# Single substitutions in a minibinder against a HEPN domain-containing protein

The target was a HEPN domain-containing protein from Thermococcaceae.

Target sequence: MNADEIRALLRKAEERLAASRELFERGHYAFAISSAYYVMFYCARALLLSKGITPKSHAGVHAQLGKEFVKTGEMPARLYTGYSKALNMRHTADYDAFVEYTERDAREVLRYAEEFLAFTKSYLEGKNDAD

Starting binder sequence: DDEDDESGSLGFSIKDLELIAKGDKFVIELLKELIKKSSSKEDIEYNKRNIKELKKPARNFEESARRLQ

Structure prediction before any mutation:
Amino acid sequence: MNADEIRALLRKAEERLAASRELFERGHYAFAISSAYYVMFYCARALLLSKGITPKSHAGVHAQLGKEFVKTGEMPARLYTGYSKALNMRHTADYDAFVEYTERDAREVLRYAEEFLAFTKSYLEGKNDAD
Amino acid sequence: DDEDDESGSLGFSIKDLELIAKGDKFVIELLKELIKKSSSKEDIEYNKRNIKELKKPARNFEESARRLQ
Repeated sequence: MNADEIRALLRKAEERLAASRELFERGHYAFAISSAYYVMFYCARALLLSKGITPKSHAGVHAQLGKEFVKTGEMPARLYTGYSKALNMRHTADYDAFVEYTERDAREVLRYAEEFLAFTKSYLEGKNDAD
Repeated sequence: DDEDDESGSLGFSIKDLELIAKGDKFVIELLKELIKKSSSKEDIEYNKRNIKELKKPARNFEESARRLQ
């Protein structure tokens, strides 16, 4: 199991969470959402790596997370939903010059990222304990 | 491959968008099956709410794929 890489992914997630909080407090809601998405993306990569799965793309991470963690009942579907919503918000902003995200939107995604990171840490600590 | 420190767009291809939408639809179908098997009102409400919230991003990814064709 790639414990050092998993720890590095979690450190990246923590750094992105701190960035997201700072951007949110400064009123930069689209940037806060983008950083919060990356919290969840790094967490998803760490979770999949704990099962030996390393998708090459954002789309691959998204699809494999559903199959490997939601299908199995190991991850609450609400966290997968928040991850998909954040990914969609980032994608929509790339193609719609008129889309603007509110404080409420950013707050919701930041909350998902916080819960996702907490879940990821708990899952990975529990997996180590079961060994 | 490392997109974590770059600002800007994710640059999804049509195949990427279809894969993302399929992932969302897969989870929606799982939740529908859990609802059919459940006798718990709390579990049924929880799963219905998640289906409702996941349908929007799933539809948006499908529409985005169609717009790029």

All structures and outcomes below were predicted, and none was measured.

## Step 1: D4Y

Judged against the starting design, D4Y conferred improved predicted binding. Asp4, in the binder's N-terminal loop, had only grazed target Tyr38, and Tyr4 held no persistent contact, but binder Glu6 now packed against Tyr38. The benefit may therefore have been indirect, through a repositioned loop. The variant became the running best.

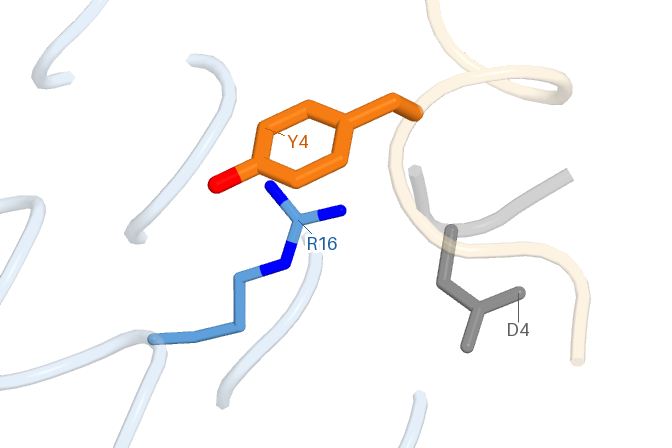
D4Y near target Arg16, with the earlier binder superposed on the new pose; the old side chain is gray, the new one orange and target residues blue. In every panel, a dashed line is a polar contact in that particular model; some don't hold up in repeat predictions, and the text doesn't count them.

## Step 2: L30K

Carrying L30K, the design was predicted to be a far weaker binder than the running best. Leu30, in binder helix 1, had packed against target Val70 and Lys71, whereas the lysine variant could not be placed reliably. A positive charge was probably ill suited to a nonpolar contact beside another lysine. Leu30 was retained.

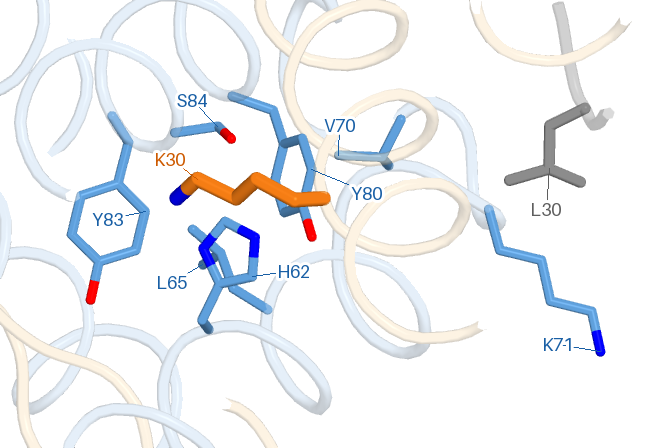
L30K superposed on the earlier pose, with target Val70, Lys71 and Tyr80.

## Step 3: D1S

The D1S variant engaged the target about as strongly as the running best in the prediction. Neither aspartate nor serine at the binder's N-terminus made a lasting contact, suggesting that this side-chain charge mattered little. The substitution was not kept.

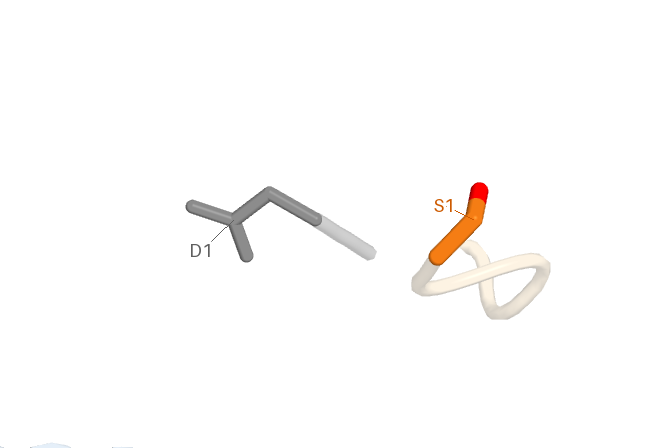
D1S, with the earlier binder superposed on the new pose and no target residue near enough to draw.

## Step 4: G23R

In the presence of G23R, predicted binding appeared greatly diminished. Gly23, in binder helix 1, had hydrogen-bonded through its backbone to target Tyr80; with arginine, no dependable binding mode emerged. Glycine lets a helix approach its partner closely, and there was probably no room for a long, charged side chain. Gly23 stayed.

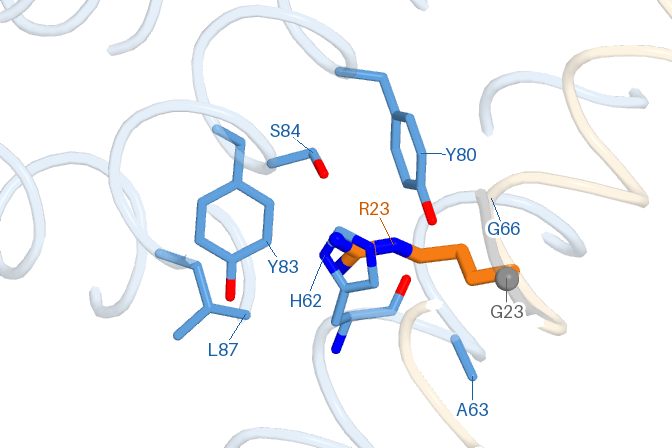
G23R superposed on the earlier pose, with target His62, Gly66 and Tyr80.

## Step 5: F26A

The binder with F26A was predicted to be comparable to the running best. Phe26, in binder helix 1, had lain against target Gly66, Lys67 and Lys71, and alanine preserved none of this packing. The contact of binder Glu6 with target Tyr38 also disappeared, as did the backbone hydrogen bond between binder Gly23 and target Tyr80. The contacts did not explain why these losses were tolerated. The substitution was not adopted.

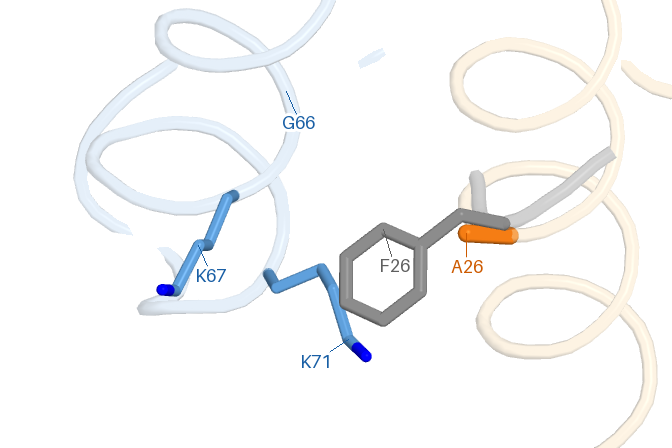
F26A beside target Gly66, Lys67 and Lys71.

## Step 6: L54H

Computed assessment of L54H suggested much poorer binding. Leu54, in binder helix 2, had rested on target Tyr80 and Thr81, but the position of the histidine variant on the target was uncertain. A polar, rigid ring was probably a poor replacement for aliphatic packing against the tyrosine and threonine. The running best was unchanged.

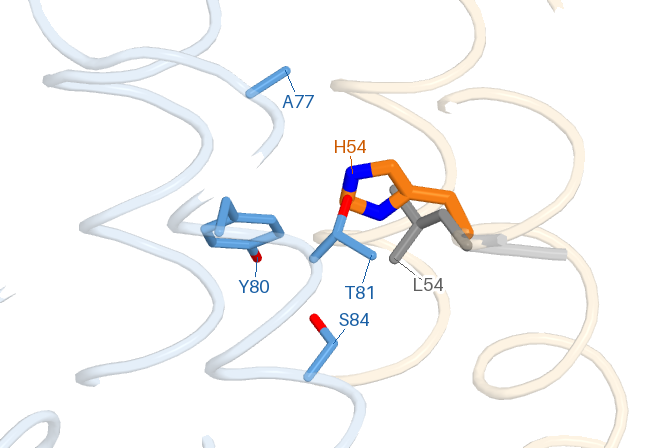
L54H with target Ala77, Tyr80, Thr81 and Ser84.

## Step 7: L54K

Relative to the running best, L54K conferred sharply diminished predicted binding. The packing of binder Leu54 on target Tyr80 and Thr81 again gave way to a poorly defined complex. Because flexible lysine fared like rigid histidine, polarity seemed a likelier common cause than shape alone. Leucine was kept.

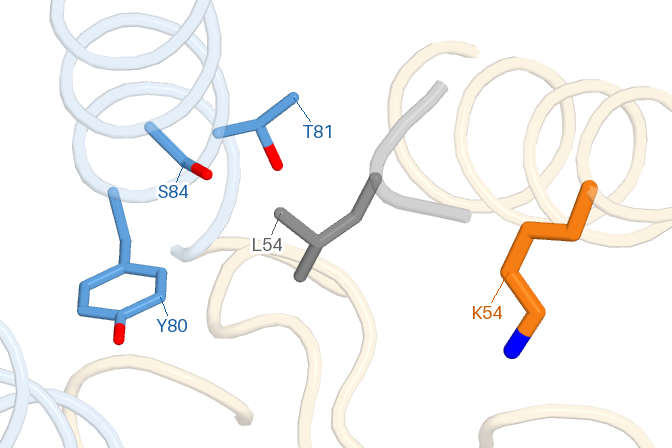
L54K superposed on the earlier pose, with target Tyr80, Thr81 and Ser84.

## Step 8: L34R

Carrying L34R, the design was expected to be a far stronger binder than the running best. Leu34, in binder helix 1, had made no sustained contact, whereas Arg34 hydrogen-bonded to the backbone of target Val70. Arginine's length and donor groups suit a backbone carbonyl, and probably let it extend the interface.

Elsewhere, binder Tyr46 gained a hydrogen bond to the backbone of target Ala77, while binder Glu53 came near the similarly charged target Glu108, a possible cost. This variant, D4Y/L34R, became the running best.

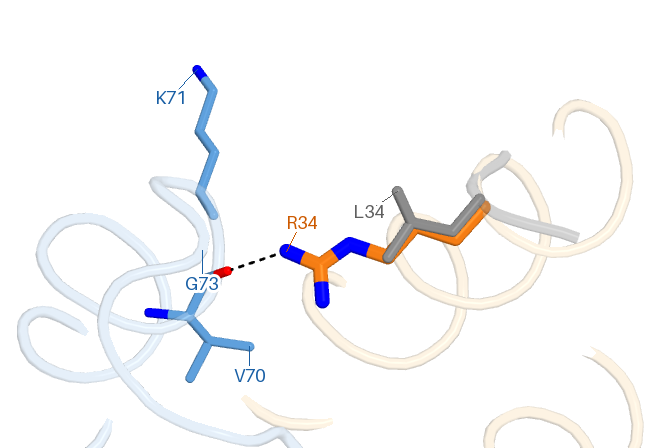
L34R beside target Val70, Lys71 and Gly73.

## Step 9: F26T

The F26T variant was modelled to engage the target much less strongly than the running best did. Binder Phe26 had packed against target Gly66, Lys67 and Lys71, and no reliable complex was obtained with threonine. Loss of the ring alone was an unlikely explanation, since alanine had been tolerated. The β-branched threonine may have disturbed helix 1, although the two substitutions were made in different backgrounds, before and after L34R. Phe26 remained.

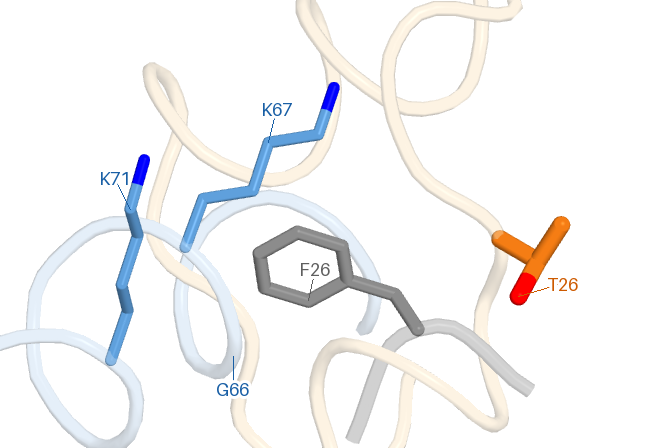
F26T superposed on the earlier pose, with target Gly66, Lys67 and Lys71.

## Step 10: D1Q

With D1Q present, predicted binding appeared unaffected. The binder's terminal Asp1 had brushed target Lys56, and Gln1 found no regular partner. Binder Glu6 lost a salt bridge with target Arg16, and binder Pro57 its packing on target Ser84, which suggested that neither interaction was essential. The substitution was not carried forward.

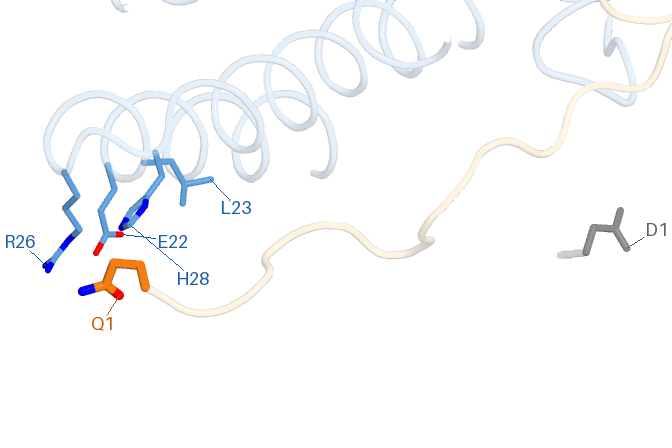
D1Q near target Glu22, Leu23, Arg26 and His28, with the earlier binder superposed on the new pose.

## Step 11: Y46W

The binder with Y46W was a weaker predicted hit than the running best. Tyr46, in binder helix 2, had hydrogen-bonded to the backbone of target Ala77 and Arg78 and packed against Arg78. Trp46 maintained no contact, and binder Tyr4 also lost its packing on target Phe41. The larger indole may have been hard to accommodate at this site. Tyr46 was retained.

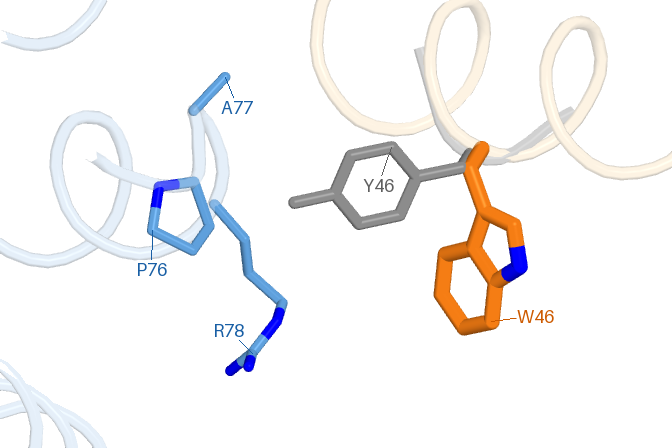
Y46W beside target Pro76, Ala77 and Arg78.

## Step 12: E53R

Evaluation of E53R pointed to far poorer predicted binding. Glu53, in binder helix 2, had formed a salt bridge with target Lys85 while lying near target Glu108. The arginine variant had no well-defined placement. Reversing the charge presumably turned attraction to Lys85 into repulsion, outweighing any relief near Glu108. Glutamate was kept.

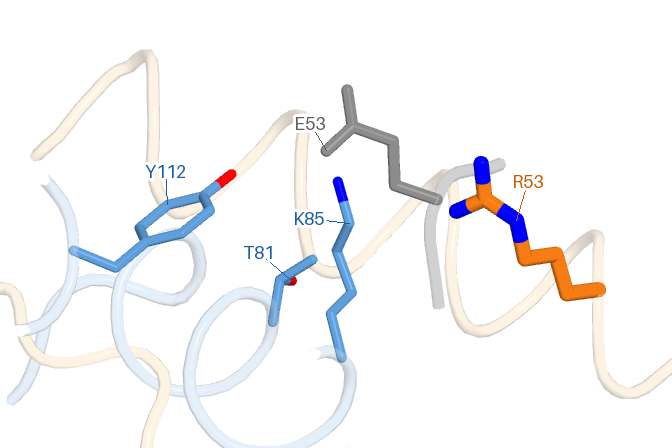
E53R superposed on the earlier pose, with target Thr81, Lys85 and Tyr112.

## Step 13: E3T

Judged against the running best, E3T conferred essentially no change in predicted binding. Neither Glu3 nor Thr3, in the binder's N-terminal loop, touched the target consistently, so there was apparently no interaction to lose. The running best stood.

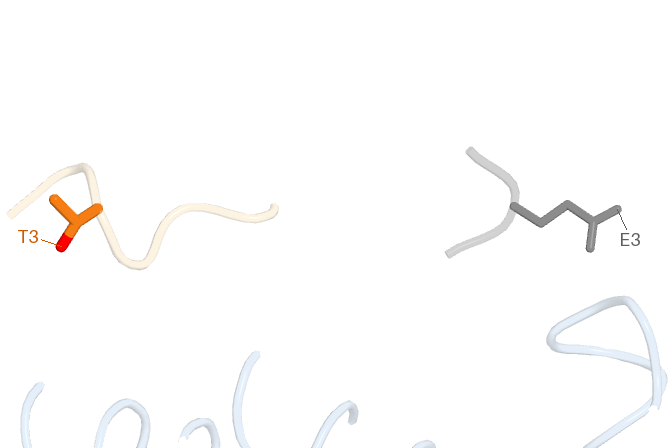
E3T, with the earlier binder superposed on the new pose and no target residue within drawing range.

## Step 14: Y46D

Carrying Y46D, the design was predicted to bind much like the running best. Binder Asp46 gave up the tyrosine's interactions with target Ala77 and Arg78, and binder Pro57 no longer packed against target Ser84. Since both aspartate and tryptophan removed the tyrosine's contacts, the penalty in step 11 more plausibly arose from tryptophan's bulk or its effects elsewhere. Y46D was not adopted.

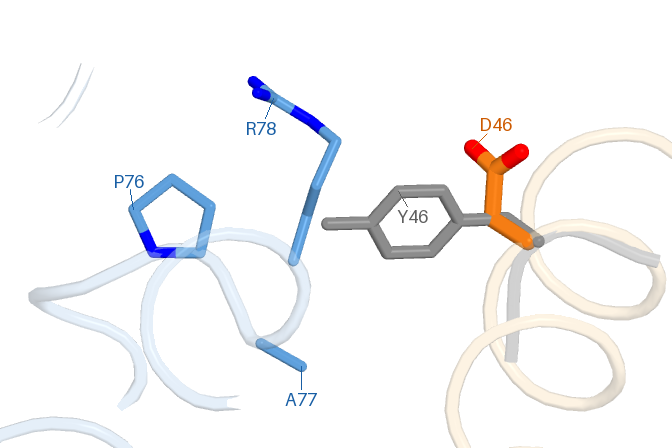
Y46D beside target Pro76, Ala77 and Arg78.

## Step 15: S64A

The S64A variant was computed to engage the target about as strongly as the running best did. Ser64, in binder helix 2, had hydrogen-bonded to and packed against target His91, which alanine only skimmed. Binder Asn60 lost its packing on target Asn88, while binder Tyr46 and Pro57 gained packing on target Ala77 and Lys85, respectively. These changes may have offset one another. Ser64 stayed.

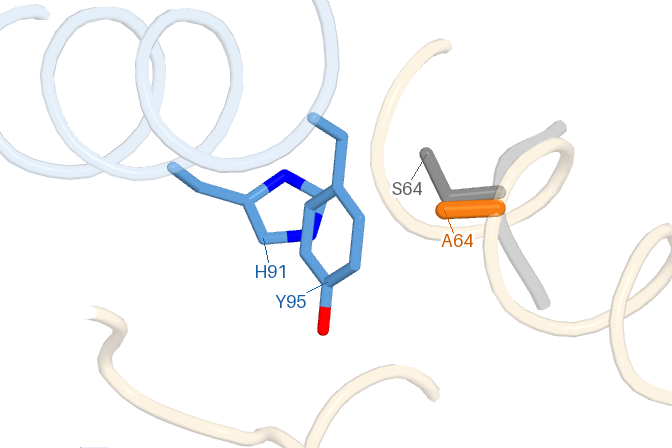
S64A with target His91 and Tyr95.

## Step 16: D16Q

In the presence of D16Q, modelled binding appeared severely diminished. Asp16, in binder helix 1, had sat against target Ala59, and the glutamine variant yielded no trustworthy arrangement on the target. That modest contact did not account for so large an effect, although the greater length or lost charge may have contributed. Asp16 was retained.

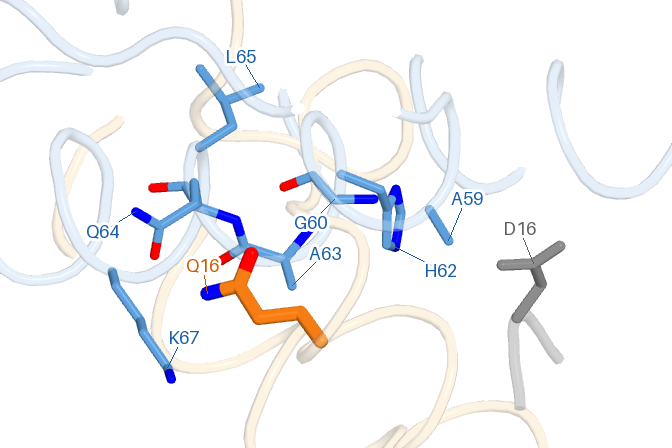
D16Q superposed on the earlier pose, with target Ala59, Gly60 and Ala63.

## Step 17: E3W

The binder with E3W was a predicted hit comparable to the running best. Binder Glu3 had lacked a stable partner, whereas Trp3 packed against target Lys56 and Ser57. Packing contributed by a presumably mobile loop may have been too peripheral to matter. The substitution was not kept.

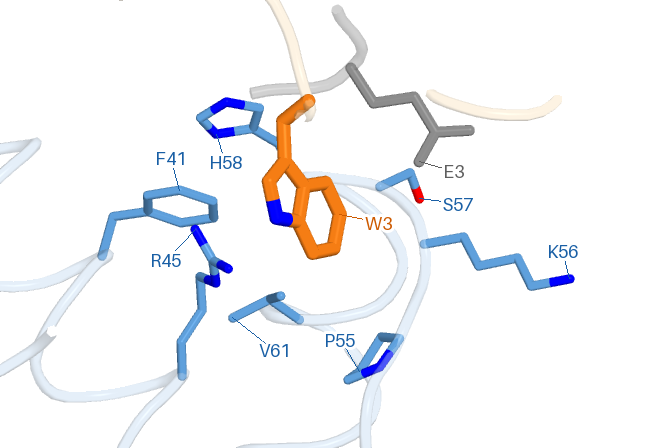
E3W with target Phe41, Lys56 and Ser57.

## Step 18: D24I

Computed assessment of D24I suggested better binding than that of the running best. Asp24, in binder helix 1, had hydrogen-bonded to target His62 and Ser84, and Ile24 packed against the same residues. Isoleucine may have filled this site without the cost of stripping water from a carboxylate.

In helix 2, binder Glu53 and Pro57 gained packing on target Thr81 and Lys85, respectively. In helix 1, binder Ile20 lost contact with target His62, binder Gly23 with target Tyr80, and binder Phe26 with target Gly66. The substitution was carried forward.

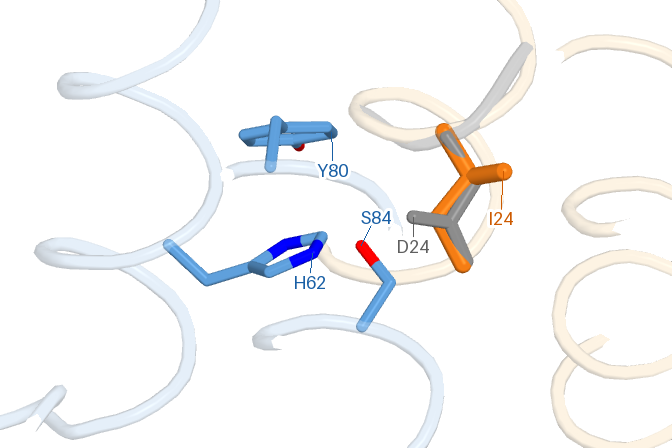
D24I beside target His62, Tyr80 and Ser84.

## Final design and target preferences

The best design overall carried D4Y/D24I/L34R and was predicted to bind far better than the starting design, through a confidently modelled interface.

Final binder sequence: DDEYDESGSLGFSIKDLELIAKGIKFVIELLKERIKKSSSKEDIEYNKRNIKELKKPARNFEESARRLQ

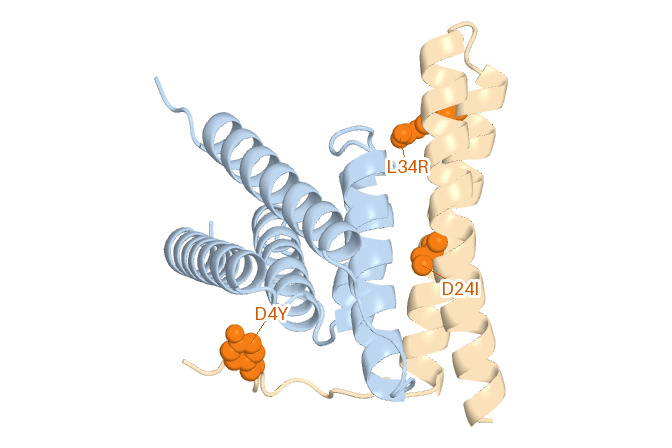
The final complex, with the target pale blue, the binder pale orange and the side chains changed by D4Y/D24I/L34R as orange spheres.

The predictions favored a largely nonpolar binding face spread over both binder helices and the preceding loop. Binder Phe12 and Phe61 covered target Leu87 and His91, binder Leu19 and Ile20 met target Ala59, and binder Val27 lay on target Val70 and Tyr80, although none of these positions was varied. Among those tested, the predictions favored aliphatic side chains at binder positions 24 (against target His62 and Ser84), 30 (against Val70 and Lys71) and 54 (against Thr81).

Around this face, they favored binder Arg34 to reach the backbone of target Val70, an acidic residue at binder position 53 opposite target Lys85, and retention of binder Gly23 and Asp16. Tyrosine was preferred to aspartate at binder position 4 and rested on target Leu23 in the final complex. Binder positions 1, 3 and 64 were indifferent to the substitutions tried.

On the binder, the predictions argued against lysine at position 30, polar or charged residues at 54, arginine at 23 or 53, and glutamine at 16. They also disfavored threonine at 26 and tryptophan at 46, even though those positions tolerated alanine and aspartate, respectively.